Engineer: The target is a DUF6673 domain-containing protein from Eubacteriales: MLKIREYEFDFDISAPGDLEKYLHSCEVMAEKEKLAPKMPTDVQDPQYMQDYYKWLSAYCKILTDWIDDVLGDGACNKLLGPKTSLSGLMNVYDDISEAATAQGNAIGQHIRKYMPNRATRRKVKVQK

The starting binder is a nanobody, numbered sequentially like the target: EVQLVESGGGLVQAGGSLRLSCVASGIKLRHNFFAWYRQPPGNERDWVATIMFSSISYADSVKGRFTVSRDNAKNTLYLQMNSLEPEDTATYYCWDIARGIWGQGTLVTVSS

The predicted pose of the binder on its target:
């Protein structure tokens, strides 16, 4: 179970289906970013506010999609409500990423605890 | 509370190099969006570089000379500045894009 704020979600990084979903969601996010508009940087540009809106909308959607892909449909709305902001989405993204990392680290620490010795650990490498 | 603290500025001769650091607290660097800006003396802040999920962008004036990187273990964002020119003299700031939080800045002076 993954606890985000006051909610619990059925997600476990040690479950192969959930790990695959997490990794796939990260790949999809990276692909969407390649197609996203660039953040505008010149406030003197007459198109600045239109380009900012396009950038903001694209990144908020990328984050909303990722949250729902990882935690299940409707998760983003459950956590943040119907009105989202980039800062709110980034906070939830950070919380999910930290929780999944903590689950993964606990598994890694558990494996290292039961390895026979350091020489054996050097020969047995986890490919990721 | 989210805080960003820049360091690594100083006096350097033209053609030299410096590495600036931005240490984040209250957030994880690897999960967030950041930019480097600089403010030359008596001028407005200028964009230098942006790092988002996997994309990094640079201003034309620093492309090929400056490199942004992360050290997630130290929760630190770096700006490696090579082939420095007097025009690079500025106070350099890191910026959390999503939250609108600025660091306090670090002064870089490039002498001819």
């Amino acid at each position: 179970m993954l606890k985000i704020r006051e909610y619990e979600f059925d997600f476990d990084i040690s479950a192969p289906g959930d790990l695959e979903k997490y990794l796939h969601s990260c790949e999809v996010m990276a692909e969407k970013e390649k197609l996203a508009p660039k953040m505008p940087t010149d406030v003197q540009d007459p198109q600045y506010m239109q380009d900012y809106y396009k950038w903001l909308s694209a990144y908020c959607k990328i984050l909303t999609d990722w949250i729902d892909d990882v935690l299940g449909d409707g998760a983003c709305n459950k956590l943040l409500g119907p009105k989202t902001s980039l800062s709110g989405l980034m906070n939830v993204y950070d919380d999910i990423s930290e929780a999944a990392t903590a689950q993964g680290n606990a598994i890694g620490q558990h494996i290292r605890k039961y390895m026979p010795n350091r020489a054996t650990r050097r020969k047995v490498k986890v490919q990721k | 509370e989210v805080q960003l603290v820049e360091s690594g500025g100083g006096l350097v001769q033209a053609g030299g190099s410096l590495r600036l650091s931005c240490v984040a607290s209250g957030i994880k660097l690897r999960h967030n969006f950041f930019a480097w800006y600089r403010q030359p003396p008596g001028n407005e802040r200028d964009w230098v570089a942006t790092i988002m999920f996997s994309s990094i962008s640079y201003a034309d004036s620093v492309k090929g000379r400056f490199t942004v990187s992360r050290d997630n273990a130290k929760n630190t964002l770096y700006l490696q500045m090579n082939s420095l020119e007097p025009e690079d003299t500025a106070t350099y700031y890191c910026w959390d894009i999503a939250r609108g939080i600025w660091g306090q800045g670090t002064l870089v002076t490039v002498s001819s």

Analyst: All structures and binding changes here are computed predictions, not measurements.

Engineer: Can I order F33Q without worrying about losing binding?

Analyst: No, predicted binding drops. In CDR1, F33 rests against the target's Y59 and M90. Glutamine keeps only M90, and nearby contacts loosen, suggesting that a polar amide suits this hydrophobic patch poorly.

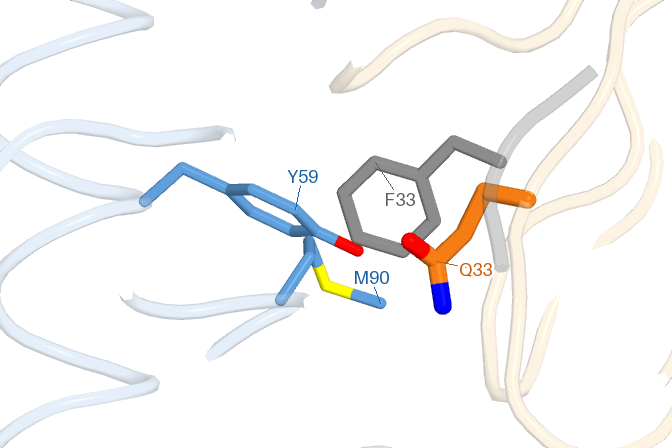
Binder F33Q beside target Y59 and M90, with the old side chain gray, the new one orange and target residues blue. The close-ups each come from a single predicted structure, whose polar contacts are dashed; the discussion ignores those that don't recur across predictions.

Engineer: Is F33P+M52A a stronger binder than the incumbent?

Analyst: No, it is predicted to be far weaker, with no reliable pose. Both substitutions shrink hydrophobic side chains, including CDR2's M52, which lay against target M39, W55 and Y59. Their effects can't be separated.

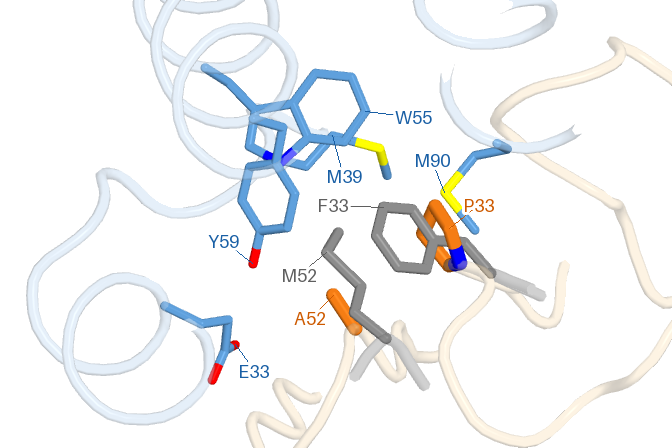
F33P+M52A with target E33, M39, W55, Y59 and M90.

Engineer: Tag R99S as better, worse or a tie.

Analyst: Far worse, by prediction. In CDR3, R99 hydrogen-bonds to target N91, which serine is probably too short to reach. The variant cannot be placed confidently.

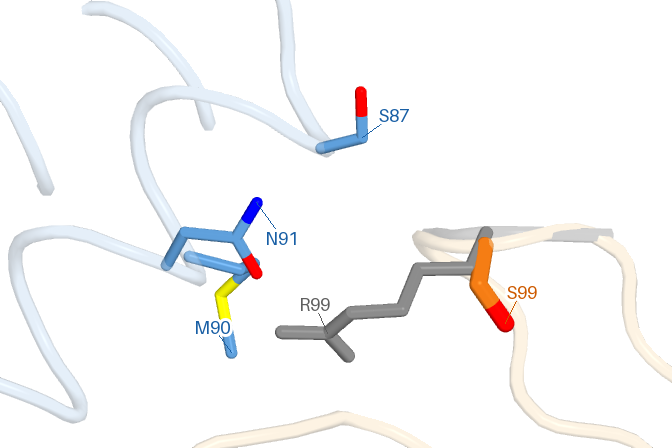
R99S laid onto the earlier design's pose, near target S87, M90 and N91.

Engineer: Does K28R reduce affinity?

Analyst: No, predicted affinity increases. The CDR1 lysine only lay against target E98. Arginine forms salt bridges with both D94 and E98, plausibly because its broad charged tip can span the two acids. This becomes the incumbent.

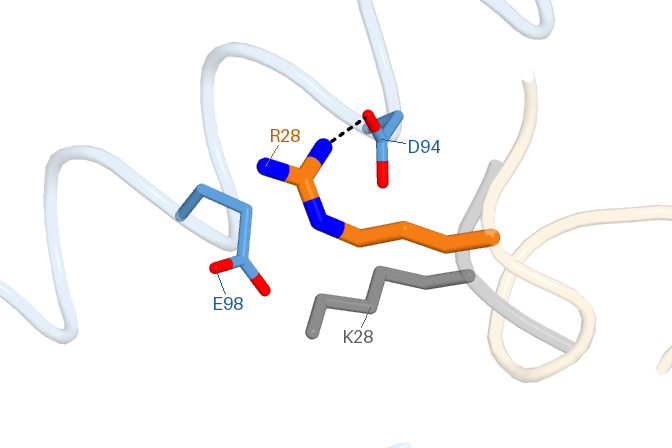
K28R with target D94 and E98.

Engineer: Can I safely order S55T on top of that?

Analyst: Yes, predicted binding holds steady. In CDR2, S55 hydrogen-bonds to target E33 through backbone and side chain. Threonine trades the backbone bond for packing on E33, apparently an even exchange. The incumbent stays.

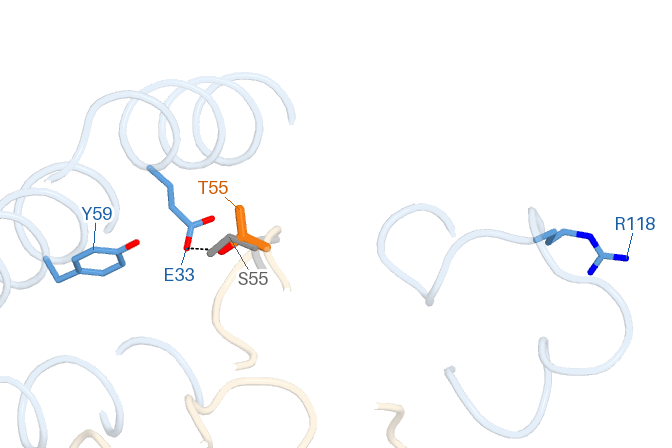
S55T with target E33, Y59 and R118.

Engineer: Is F53V stronger than the incumbent?

Analyst: No, far weaker in the prediction, and without a dependable pose. CDR2's F53 nestles among target M29, E33, Y59, L63 and Y93. Valine likely leaves much of that space empty.

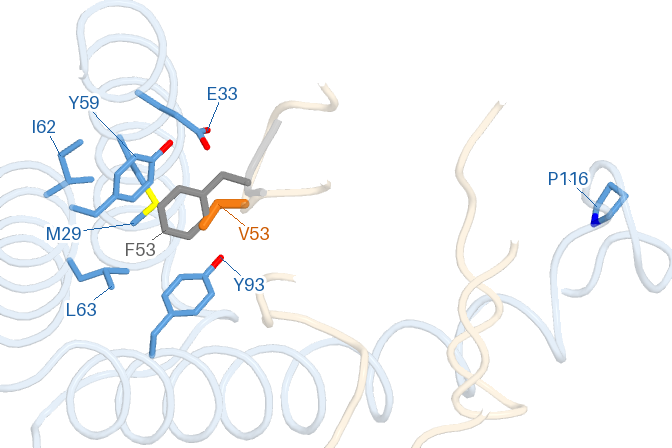
F53V with target M29, E33, Y59, L63 and Y93.

Engineer: How would you tag S54F+S57D?

Analyst: Predicted better, making it the new incumbent. In CDR2, position 54 gives up a side-chain hydrogen bond to target E33, keeps the backbone one, and lays its new ring against M29, A30, M115 and P116. Position 57, previously without a lasting contact, forms a salt bridge with target K38. Binder F53 also reaches target I62. Either substitution could drive the gain.

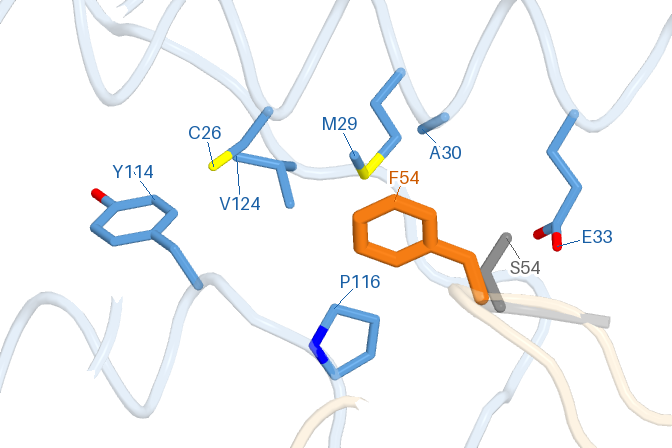
S54F with target M29, A30, E33 and P116.

Engineer: Does T50P reduce affinity?

Analyst: Yes, modelled affinity decreases. CDR2's T50 only grazes target M39, while proline packs against M39 and T41. However, binder F53 loses its packing on target E33 and I62, and binder W95 leaves M39. Proline's constrained backbone may disturb its neighbours.

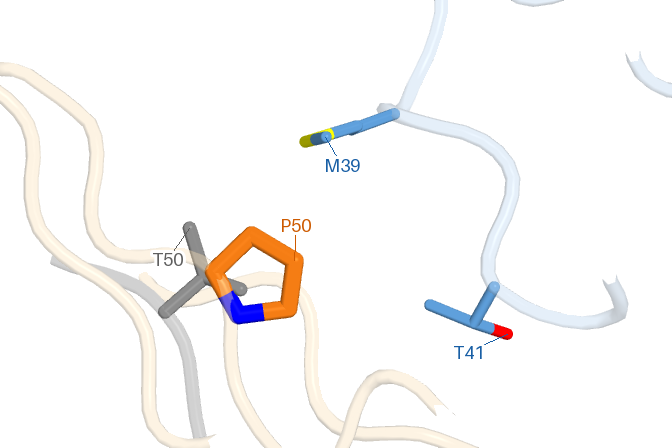
T50P with target M39 and T41.

Engineer: Can I order R30W without losing binding?

Analyst: No, binding is expected to drop. CDR1's R30 forms a salt bridge with target E98, though it sits near the like-charged R112. Tryptophan packs on target S97, R112 and M115 but forfeits that bridge, and binder R28 loses its bridge to D94. Binder R99 picks up D94, apparently without making up the difference.

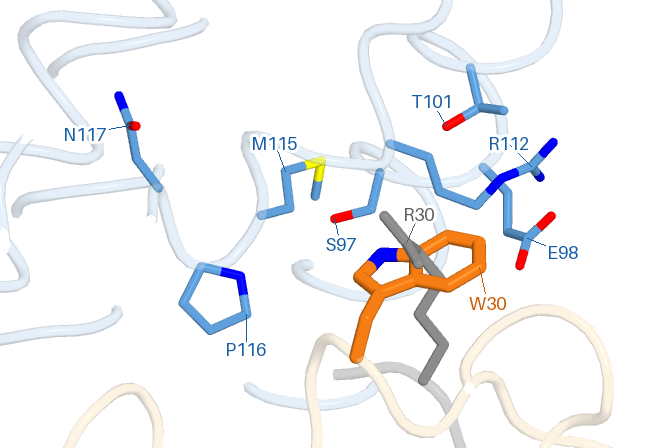
R30W with target S97, E98, R112 and M115.

Engineer: Is R30E+F53L a stronger binder?

Analyst: No, it is predicted weaker. Glutamate pairs with target R112, but the bridge to E98 goes, as does binder R28's to D94. Leucine still packs on target M29 and Y93, but no longer on E33, Y59, I62 or L63. Either change could be costly.

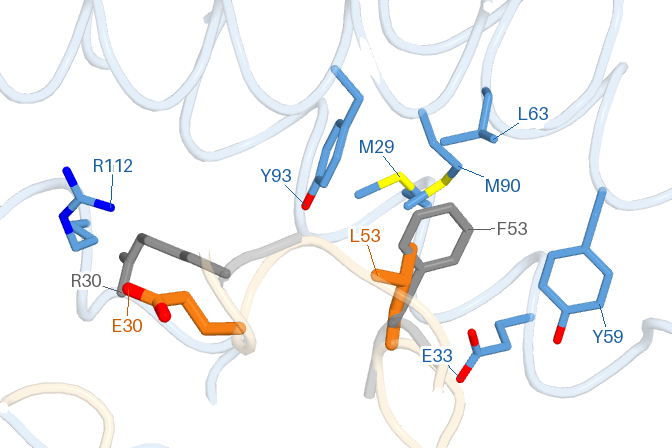
R30E+F53L with target M29, Y59, L63, Y93 and R112.

Engineer: Better, worse or a tie for F53L+A98V?

Analyst: Far worse, as modelled. Leucine again misses target I62 and L63. In CDR3, valine touches the same target residues as alanine, L86 and S87, while binder H31 loses a hydrogen bond to target D94. Valine may crowd the site, but the contacts don't explain so large a drop.

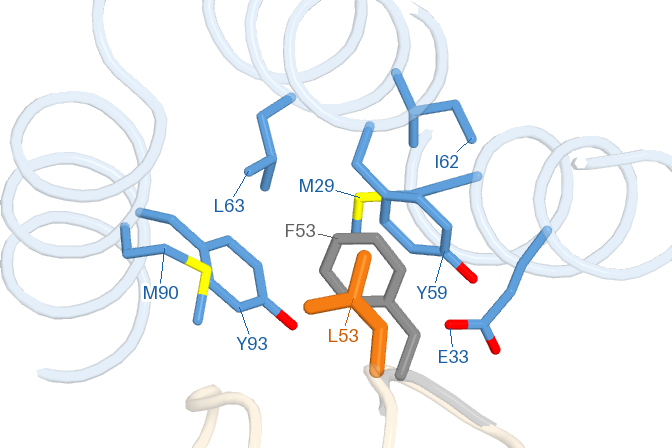
F53L with target M29, Y59, I62, L63 and Y93.

Engineer: Does R30Q+I97Y reduce affinity?

Analyst: Yes, predicted affinity falls sharply. Glutamine loses the bridge to target E98 and merely brushes Y93. In CDR3, I97 lay against target M39 and W55; tyrosine keeps W55, leaves M39, meets L86 and hydrogen-bonds to target Y52. The binder shifts, and its M52 and F53 shed contacts. Lost charge and added bulk are both suspects.

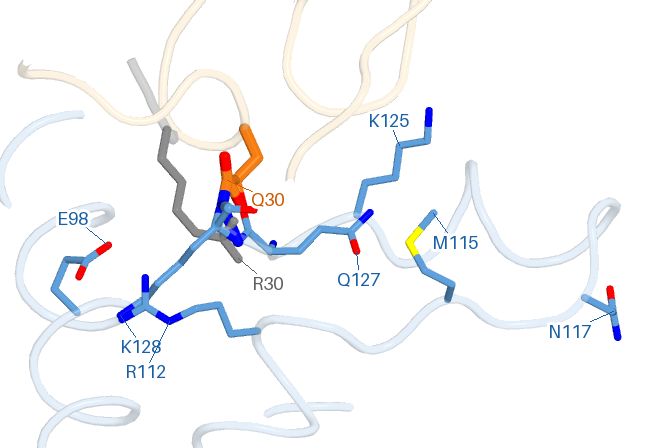
R30Q with target E98, R112 and M115.

Engineer: Can I order S55R without worrying about binding?

Analyst: Yes, predicted binding is about level. Arginine keeps the backbone bond to target E33, adds hydrogen bonds to the backbone of E33 and A36, and packs on E33 and K38. But binder D57 loses its bridge to K38, and binder M52 leaves target M39. Gains and losses seem to cancel, so the incumbent stays.

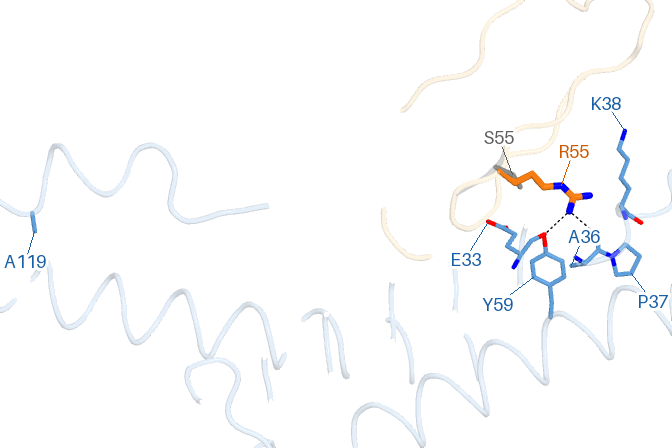
S55R with target E33, A36 and K38.

Engineer: Is F33L stronger than the incumbent?

Analyst: No, they are predicted equivalent, so it isn't adopted. Leucine keeps target Y59 and M90 and adds W55 and L86, while the pose shifts and binder M52 loses target M39 and W55. Set beside glutamine, this suggests that hydrophobic character matters more here than a ring.

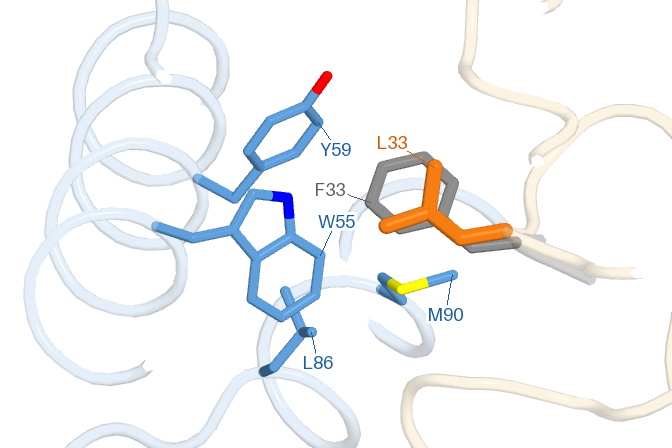
F33L with target W55, Y59, L86 and M90.

Engineer: What tag does R30E+M52L get?

Analyst: Predicted worse. This time glutamate finds no stable partner, and binder R28 again loses its bridge to target D94. Leucine keeps target Y59 but not M39 or W55, perhaps lacking methionine's flexible reach. Neither substitution can be blamed alone.

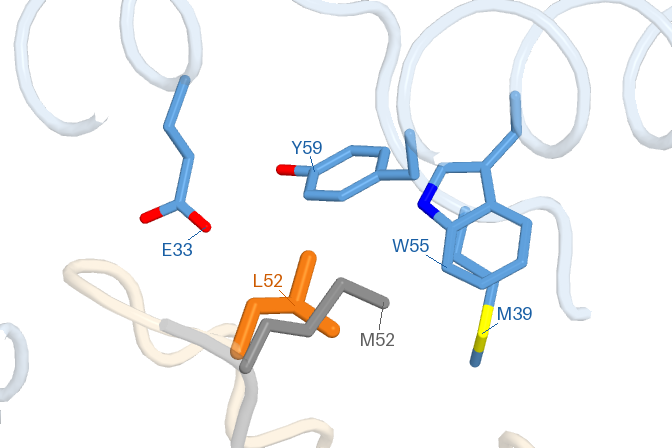
M52L with target M39, W55 and Y59.

Engineer: Does R99S reduce affinity in the current incumbent?

Analyst: Yes, computed affinity drops steeply, as it did in the starting design. The hydrogen bond to target N91 vanishes, serine holds no lasting contact, and the binder moves. Arginine may help anchor the pose, though one bond hardly explains the whole loss.

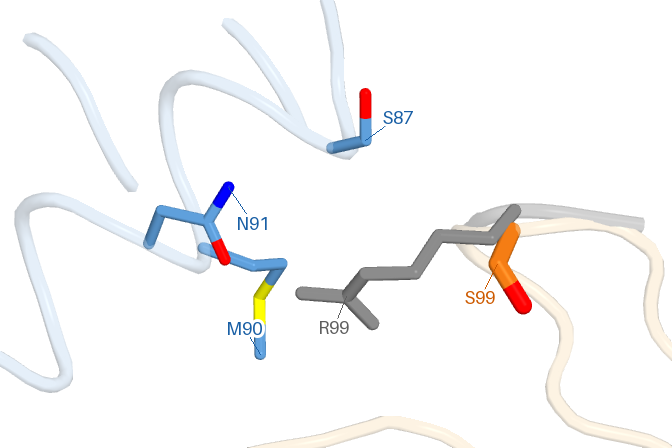
R99S with target S87, M90 and N91.

Engineer: Can I order F53L+S55T without losing binding?

Analyst: No, predicted binding drops. Threonine keeps the backbone bond to target E33 and packs against it, while leucine once more falls short of I62 and L63. S55T alone was neutral in an earlier step, so leucine is the likelier cause.

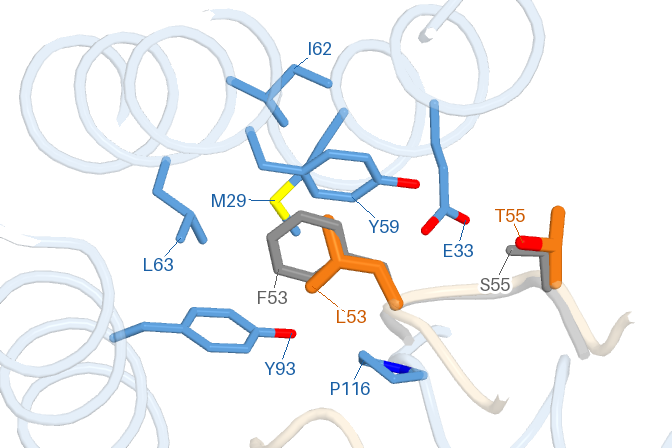
F53L+S55T with target M29, E33, Y59, I62, L63 and Y93.

Engineer: Which design comes out best overall?

Analyst: The one carrying K28R+S54F+S57D, predicted to bind far better than the start, with a confidently modelled interface: EVQLVESGGGLVQAGGSLRLSCVASGIRLRHNFFAWYRQPPGNERDWVATIMFFSIDYADSVKGRFTVSRDNAKNTLYLQMNSLEPEDTATYYCWDIARGIWGQGTLVTVSS

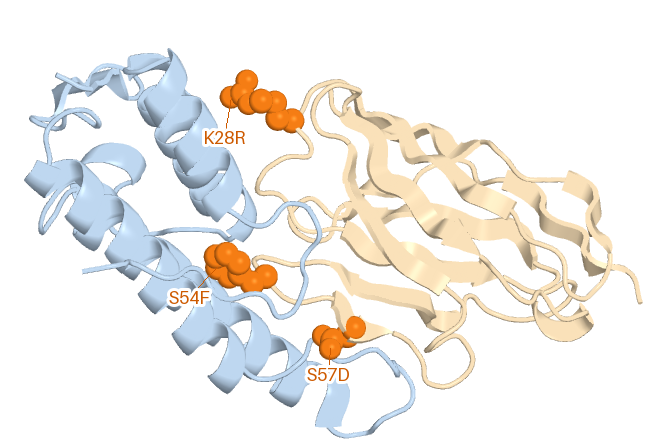
The whole final complex, target pale blue and binder pale orange, with side chains that differ from the start as orange spheres.

Engineer: What does this target want from a binder?

Analyst: The predictions favor a hydrophobic center with polar contacts around it. Binder F53 fills the space lined by target M29, Y59, I62, L63 and Y93. Position 33 takes phenylalanine or leucine against target Y59 and M90, while binder M52 and I97 cover target M39 and W55.

Around these, arginines at binder 28 and 30 pair with target D94 and E98, and binder R99 bonds to target N91. The backbone of binder 53 to 55 holds target E33, with serine, threonine or arginine tolerated at 55. F54 and D57 are favored as a pair, adding packing near target M115 and a bridge to K38.

The predictions argue against a smaller side chain at binder 53, glutamine at 33, proline at 50, serine at 99 and replacing R30. Changes at 52, 97 and 98 appear only in losing combinations, so their individual costs remain uncertain.